Refining a nanobody against kinesin light chain, one mutation at a time

The target here is kinesin light chain from the alga Triparma laevis f. longispina, or possibly one domain of it. Kinesin light chains help the motor protein kinesin connect to its cargo. Everything said below about structure and binding comes from computational prediction; nothing has been measured in a laboratory.

The target sequence is: MGKTHPDTLATVESLAIAYKAQKDYEKAEELYERALEGYEAQFGKDHEDTKRCAKNFKLCLKVSGNSERLAALISSYPGLVD

The binder is a nanobody, a single antibody domain that usually recognizes its target through three variable loops, CDR1, CDR2 and CDR3. The starting design is: QVQLVESGGRLVQTGGSLRLSCAASGDTSSIELMGWFRQAPGKEREFVAAILWRGGSTYYADSVAGRFTISRDNAKNTVALQMNSLKPEDTAIYYCAALVRLSADNYYLYWGQGTQVTVSS

Structure prediction before any mutation:
């Protein structure tokens, strides 16, 4: 069990990065989803921490090839389109 | 490169306590996260606990929450796992892990060699 405190979200996000580094993309995506939902709930979509998390999630989805979720993420965060 | 050395694994009785330690050496300035994973015989390696290097916030697997505590020791490159109320299902090889940022978008997860924890009934 982790804390629901904002600092816990940063730890969850970093754990997602660790799973991505191990190419366990299913687990990484699960943790990114949890972190992003938490950031959105605590700070809203326009907050810098929320946008940073969304950007990192995008990078994971590009590498994993999860095109459907990637399209949904970009639709929700249009600033992520390069 | 980062090297991780775990210590403290041993045989303990159900209900007992044990403290594991992990020392990181080498290029430790870019550590983002340290944590513990475990692998029981015939099972996949599973997450146990993690601590964010900057800020020190923690996250635990549900199966160990309230019983295990991860912390940094005084020598900032060391993490510990205090394991209380141990159960036979906690029997596993415990691996220390460190997430290191190599560049802006490039990370590597380093692993220790593991330390055996055995909890007898």
């Amino acid at each position: 069990m982790g804390k629901t405190h904002p600092d816990t979200l940063a730890t969850v996000e970093s754990l997602a990065i660790a799973y991505k580094a191990q190419k366990d993309y299913e687990k990484a995506e699960e943790l990114y989803e949890r972190a992003l939902e938490g950031y959105e709930a605590q700070f809203g979509k326009d907050h810098e921490d929320t946008k940073r998390c969304a950007k990192n999630f995008k990078l994971c989805l590009k590498v994993s090839g999860n095109s459907e979720r990637l399209a949904a993420l970009i639709s929700s965060y249009p600033g992520l389109v390069d | 490169q980062v090297q991780l050395v775990e210590s403290g694994g041993r045989l303990v009785q159900t209900g007992g306590s044990l403290r594991l330690s992990c020392a990181a050496s080498g290029d430790t300035s870019s550590i983002e996260l340290m944590g513990w994973f475990r692998q029981a015989p015939g099972k996949e390696r599973e997450f146990v606990a993690a601590i964010l290097w900057r800020g020190g916030s923690t996250y635990y697997a549900d199966s160990v929450a309230g019983r295990f505590t991860i912390s940094r020791d005084n020598a900032k490159n060391t993490v510990a796992l205090q394991m209380n109320s141990l159960k036979p299902e906690d029997t596993a090889i415990y691996y220390c892990a460190a997430l290191v940022r190599l560049s802006a978008d490039n990370y590597y997860l380093y692993w220790g060699q593991g330390t055996q924890v055995t909890v007898s009934s």

Residues are numbered sequentially along each chain, so the nanobody numbers don't follow an antibody numbering scheme.

In the starting model, the nanobody lies mostly against helical parts of the target. Leu33 in CDR1 packs against the target's Ser14 and Leu15. In CDR2, Leu52 sits on Ala10, Ser57 hydrogen-bonds with Asp7 and Thr11, and Tyr59 packs on Thr11, Val12 and Leu15 while hydrogen-bonding to Arg34. CDR3 covers the neighboring stretch: Leu99 rests on Ile17 and Ala18, Tyr107 on Ile17, and Leu109 on Ala18 and Gln22. The framework helps too, with Phe37 against Tyr19, Phe47 against Leu15, and Trp111 both packing on and hydrogen-bonding to Gln22.

Each design below carries one mutation on top of the best design so far. A mutation is kept only if the prediction improves.

1. Leu33His yields a binder that is predicted to grip the target far less firmly than the starting design, so Leu33 stays. In CDR1, Leu33 packs on the target's Ser14 and Leu15. With histidine there, the model no longer places the side chain with confidence. A likely reason is that histidine is more polar than leucine and a poorer partner for the target's greasy Leu15.

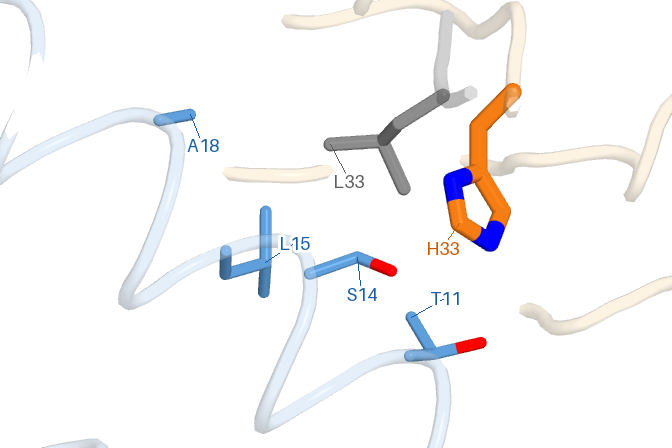
Leu33His in the binder, near the target's Thr11, Ser14, Leu15 and Ala18, with the old side chain in gray, the new one in orange and target residues in blue. These views use one predicted model apiece and draw its polar contacts as dashes; some don't hold up in repeat predictions, and the text doesn't count them.

2. Grafting Tyr59Trp onto the best design so far loosens its predicted grip on the target, and the mutation is dropped. Tyr59, in CDR2, packs on the target's Thr11, Val12 and Leu15 and hydrogen-bonds to Arg34. Trp59 still packs on Thr11 and Val12 and picks up Thr8, but it loses Leu15 and the bond to Arg34. Tryptophan is aromatic too, but it lacks tyrosine's hydroxyl group, which probably accounts for the lost hydrogen bond.

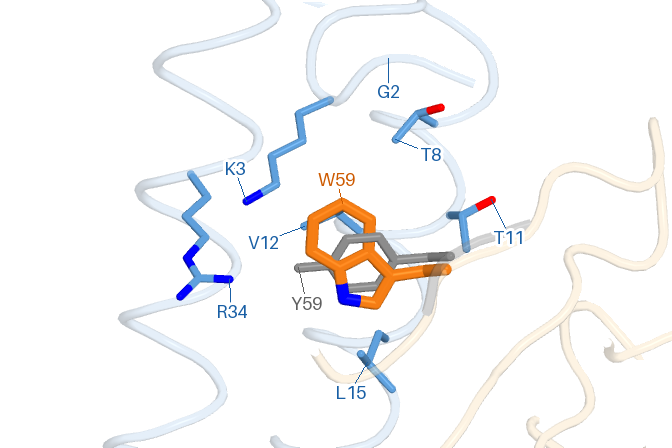
Tyr59Trp in the binder, near the target's Gly2, Lys3, Thr8, Thr11, Val12, Leu15 and Arg34.

3. For Leu52Glu, predicted binding to the target is much lower, and Leu52 is retained. This CDR2 residue packs on the target's Ala10. Once it becomes glutamate, its position in the model is uncertain and that packing can't be relied on. The likely problem is a negative charge where a greasy side chain had been resting on a small, nonpolar one.

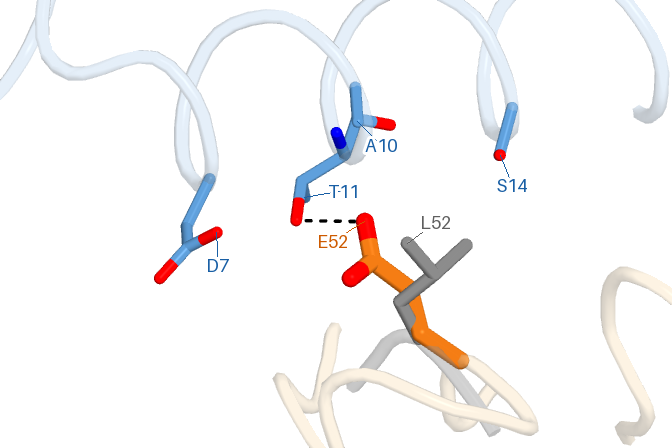
Leu52Glu in the binder, near the target's Asp7, Ala10, Thr11 and Ser14.

4. Carrying Ser57Gly, the binder is predicted to bind better than the best design so far, and Gly57 is carried forward. In CDR2, the Ser57 side chain hydrogen-bonds to the backbone of the target's Asp7 and to Thr11, while its own backbone also bonds to Thr11. Glycine has no side chain to make the first two, and the packing on Asp7 goes as well. The backbone bond to Thr11 remains, and the neighboring Thr58 gains one of its own to the same target residue. Perhaps the smaller residue lets this stretch of loop settle better against Thr11.

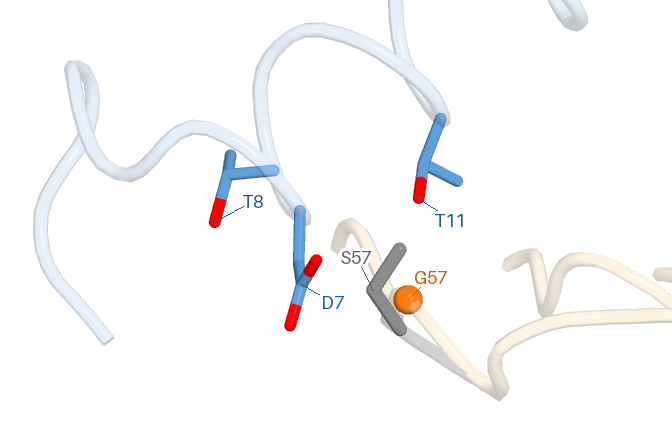
Ser57Gly in the binder, near the target's Asp7, Thr8 and Thr11.

5. Leu99Ile yields a binder with a far weaker predicted grip than the best design so far, so Leu99 remains. This CDR3 leucine packs on the target's Ile17 and Ala18, and the model can't settle on a position for the isoleucine. The two side chains are equally large and similarly greasy, differing only in where they branch. That suggests shape matters here as well as greasiness.

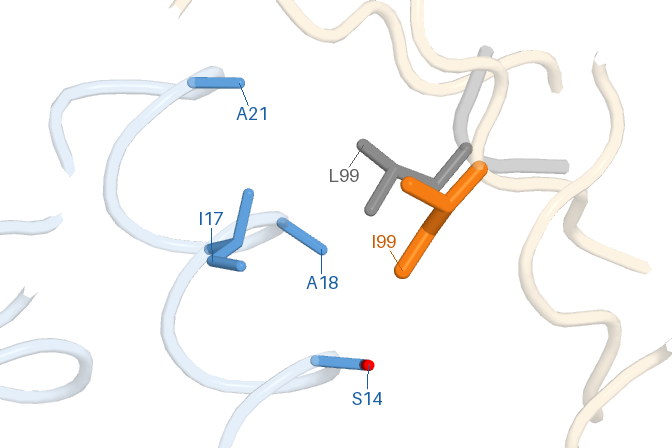
Leu99Ile in the binder, near the target's Ser14, Ile17, Ala18 and Ala21.

6. Grafting Leu33Ile onto the best design so far greatly loosens its predicted grip, and the mutation is not kept. At this CDR1 position, leucine packs on both Ser14 and Leu15 of the target, whereas isoleucine keeps only Ser14. The Thr58 backbone bond to the target's Thr11 disappears too. Isoleucine is as greasy as leucine, so the difference in branching is the likelier culprit.

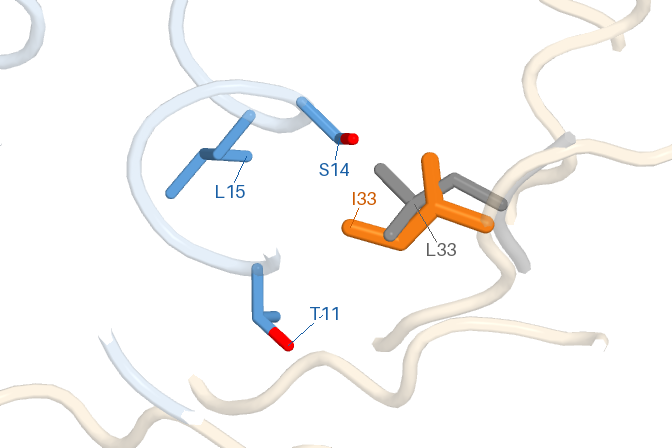
Leu33Ile in the binder, near the target's Thr11, Ser14 and Leu15.

7. For Tyr107His, predicted binding to the target is higher, and His107 joins Gly57 in the best design so far. Tyr107 lies in CDR3 and packs on the target's Ile17. Histidine, a smaller and more polar aromatic residue, packs on the same isoleucine. The listed contacts therefore don't explain the gain; they show only that this spot accepts either ring.

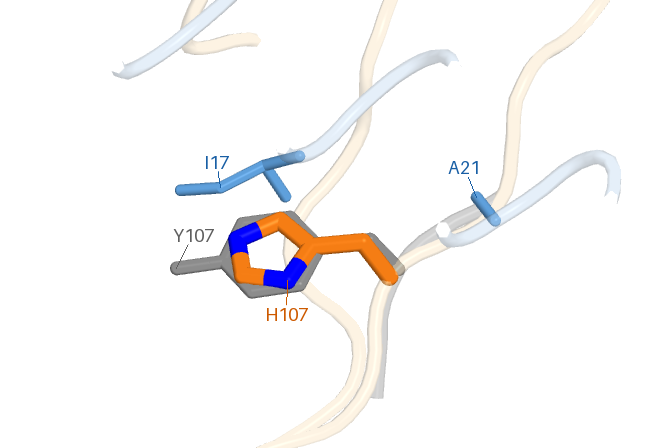
Tyr107His in the binder, near the target's Ile17 and Ala21.

8. Carrying Leu109Ile, the binder is predicted to bind far worse than the best design so far, and Leu109 stays. This CDR3 leucine spans the target's Ala18 and Gln22, but isoleucine holds on to Gln22 alone. Nearby, Trp111 loses its hydrogen bond to that same glutamine. As the two side chains match in size and greasiness, the changed branching probably costs the contact with Ala18.

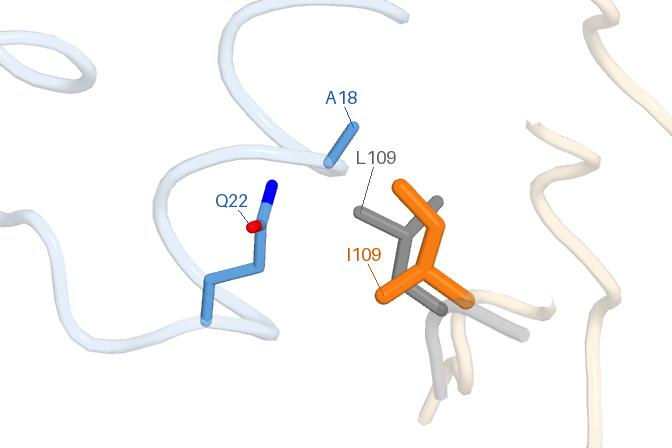
Leu109Ile in the binder, near the target's Ala18 and Gln22.

9. Leu99Glu yields a binder that is expected to hold the target far less firmly than the best design so far, so the mutation is rejected. Leu99 normally packs on the target's Ile17 and Ala18 from CDR3. Glutamate has no dependable position in the model. A charged side chain is a poor match for these two nonpolar residues, which is the probable reason.

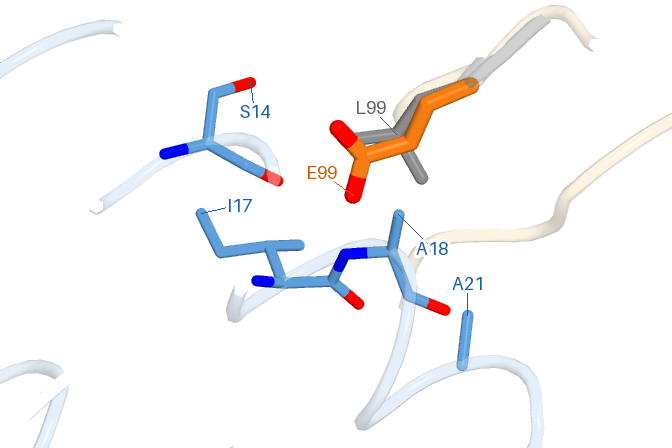
Leu99Glu laid onto the earlier design's pose, near the target's Ser14, Ile17, Ala18 and Ala21.

10. Grafting Gly57Ser onto the best design so far loosens its predicted grip, so glycine remains. This puts back the original CDR2 residue, now alongside His107. Ser57 recovers its side-chain hydrogen bond to the backbone of the target's Asp7 and keeps its own backbone bond to Thr11. In exchange, Thr58 loses its backbone bond to Thr11. The result mirrors design 4, and suggests that the extra bond to Asp7 doesn't make up for what the serine disturbs.

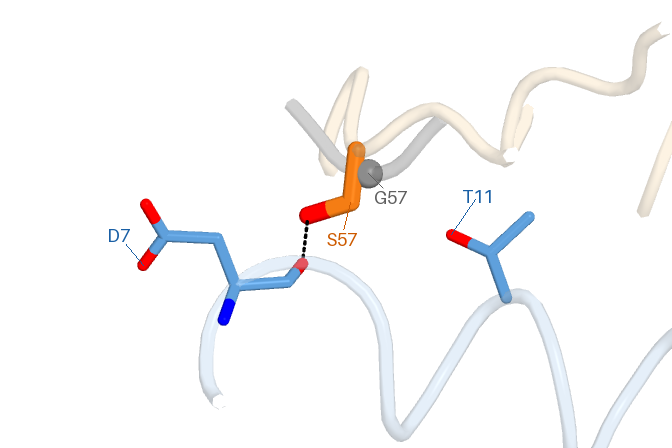
Gly57Ser in the binder, near the target's Asp7 and Thr11.

11. For Tyr108Leu, predicted binding to the target is about steady, and Tyr108 is left in place. This CDR3 residue only grazes the target's Ala21, and leucine does the same. Swapping a large aromatic side chain for a smaller greasy one probably matters little because so little rests on this position.

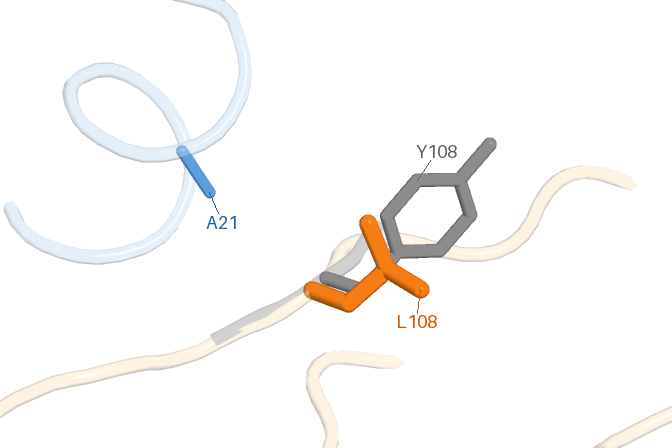
Tyr108Leu in the binder, near the target's Ala21.

12. Carrying His107Val, the binder is predicted to bind much worse than the best design so far, so His107 is kept. In CDR3, valine still packs on the target's Ile17, as histidine does. Elsewhere, the binder's Glu32 gains a hydrogen bond to the target's Ser14, while Trp111 loses its bond to Gln22. Valine is smaller and has no aromatic ring, unlike the tyrosine and histidine that both serve better here, and that may be what counts.

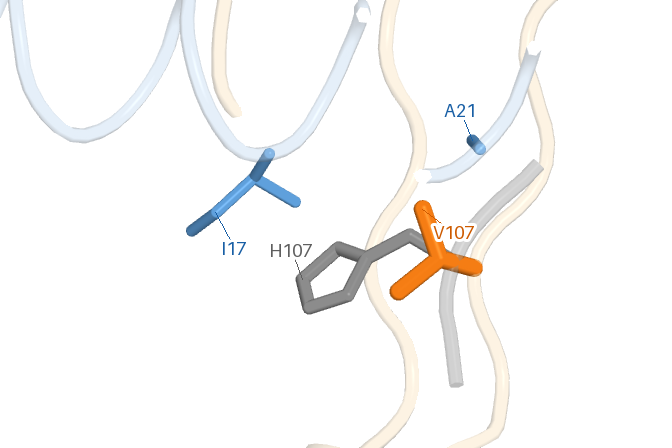
His107Val in the binder, near the target's Ile17 and Ala21.

13. Thr58Ser yields a binder that is predicted to grip the target about as firmly as the best design so far, and Thr58 stays by default. In CDR2, this residue reaches the target's Thr11 through a backbone hydrogen bond. Serine, which is slightly smaller, makes the same bond. Since the side chain isn't what forms it, the small effect is unsurprising.

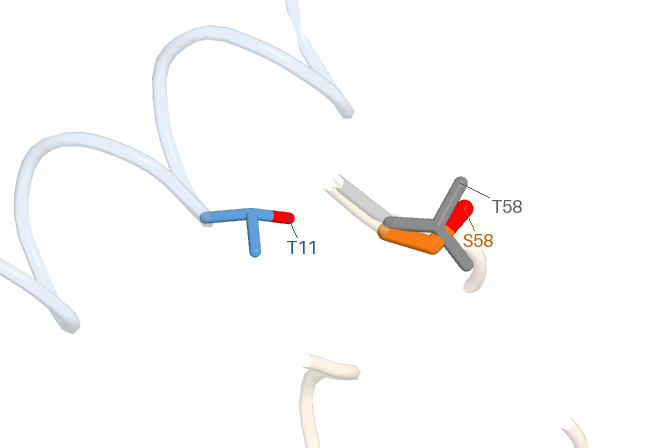
Thr58Ser in the binder, near the target's Thr11.

14. Grafting Leu33Val onto the best design so far greatly loosens its predicted grip, and leucine is retained. The shorter valine in CDR1 still packs on the target's Ser14 but no longer on Leu15. The backbone bond from Thr58 to Thr11 and the Trp111 bond to Gln22 are also lost. Valine is greasy but smaller, so it probably can't fill the space that leucine does.

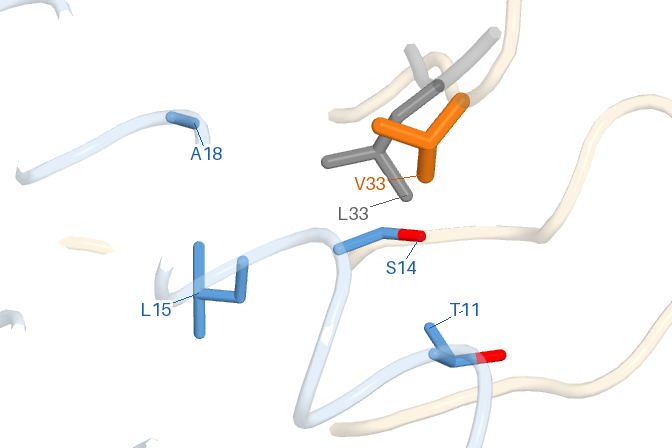
Leu33Val in the binder, near the target's Thr11, Ser14, Leu15 and Ala18.

15. For Ala50Asn, predicted binding to the target is far lower, and Ala50 remains. This small CDR2 residue sits at the edge of contact with the target's Thr11. Asparagine makes similarly light contact with Thr11 and also Leu15, while Trp111 loses its hydrogen bond to Gln22. A bulkier, polar side chain may be hard to accommodate here, although such slight local changes don't fully explain so large a drop.

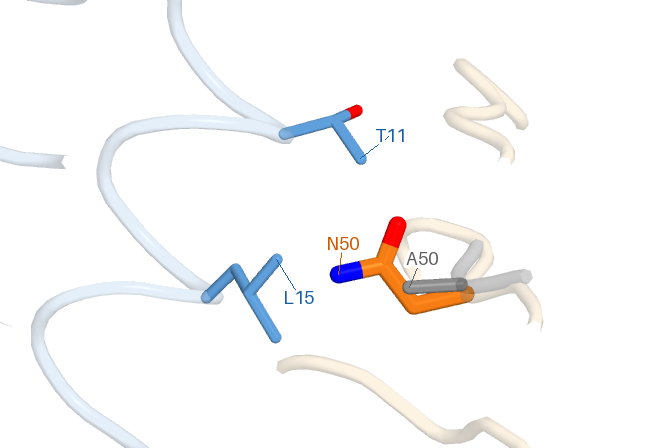
Ala50Asn in the binder, near the target's Thr11 and Leu15.

16. Carrying Leu33Asn, the binder is predicted to bind far worse than the best design so far, so Leu33 again stays. The CDR1 leucine packs on the target's Ser14 and Leu15, but the model gives no trustworthy placement for asparagine. Its polar side chain is probably a poor replacement beside Leu15.

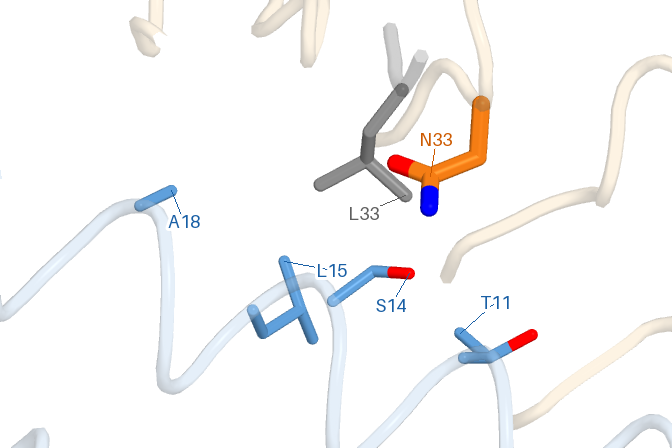
Leu33Asn in the binder, near the target's Thr11, Ser14, Leu15 and Ala18.

17. Gly56Lys yields a binder whose predicted grip is about as firm as that of the best design so far, and it is not adopted. Gly56, in CDR2, comes only lightly near the target's Met1 and Asp7. Lysine packs on Asp7, where the opposite charges should suit each other, but the neighboring Gly57 loses its backbone bond to Thr11. The gain and the loss may roughly cancel.

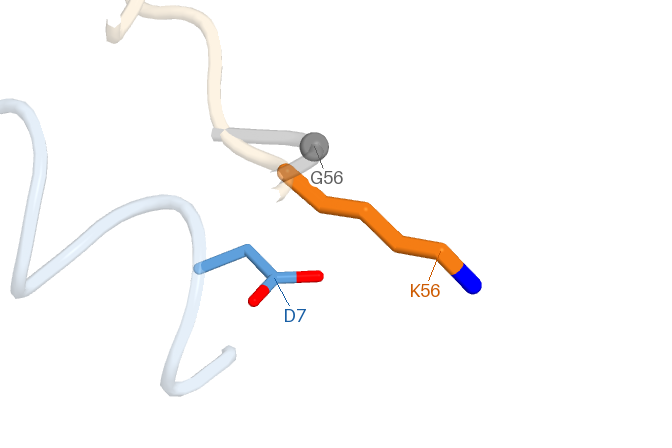
Gly56Lys in the binder, near the target's Asp7.

18. Grafting Ile51Thr onto the best design so far leaves its predicted grip about unchanged, and Ile51 is kept. This CDR2 residue has no lasting contact with the target, either as isoleucine or as the more polar threonine. With nothing at the interface to gain or lose, a neutral result makes sense.

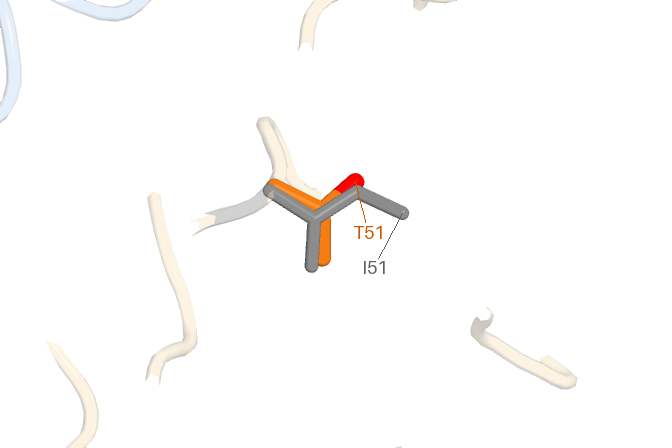
Ile51Thr in the binder, with no target residue close enough to be drawn.

The best design overall is the one reached at design 7, carrying Ser57Gly + Tyr107His. It is predicted to bind far better than the starting design, and its modelled interface is confident. Its sequence is: QVQLVESGGRLVQTGGSLRLSCAASGDTSSIELMGWFRQAPGKEREFVAAILWRGGGTYYADSVAGRFTISRDNAKNTVALQMNSLKPEDTAIYYCAALVRLSADNHYLYWGQGTQVTVSS

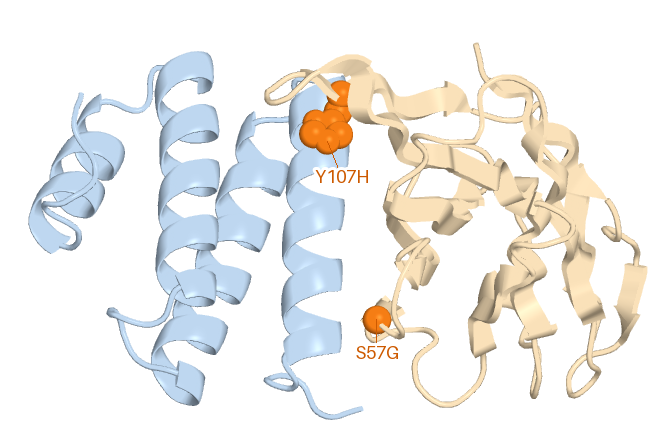
The whole final complex, with the target in pale blue, the binder in pale orange, and the side chains that differ from the start shown as orange spheres.

What does this target want from a binder? The predictions favor a greasy surface, shaped to fit, laid along the target's helices. Leucine is the clearest requirement. At position 33, histidine, asparagine, isoleucine and valine are all predicted to be much worse, so neither polarity nor a different greasy shape is tolerated. Position 99 rejects both isoleucine and glutamate, and position 109 rejects isoleucine. Leucine also suits position 52, though glutamate is the only alternative modelled there.

Around the target's Thr11, the predictions favor a compact loop that bonds through its backbone. Glycine at position 57 beats serine in both directions, even though serine offers more side-chain hydrogen bonds. Position 58 accepts threonine or serine. Position 59 favors tyrosine over tryptophan, consistent with a need for an aromatic ring that can also hydrogen-bond to Arg34. Position 50 is best left small, on the evidence of asparagine alone.

At position 107, an aromatic ring over the target's Ile17 looks valuable: histidine is favored over tyrosine, and valine is much worse, for reasons the contacts leave open. Phe37, Phe47 and Trp111 also belong to the modelled interface, but no mutation probes them directly. Trp111's bond to Gln22 vanishes in several of the much weaker designs, so it is worth preserving, though its own contribution is never isolated.

Positions 51, 56 and 108 appear more forgiving, at least to the single change modelled at each. The things to avoid are charge or polarity in the leucine positions, the assumption that one greasy residue can stand in for another, and the habit of judging a mutation by its hydrogen bonds alone.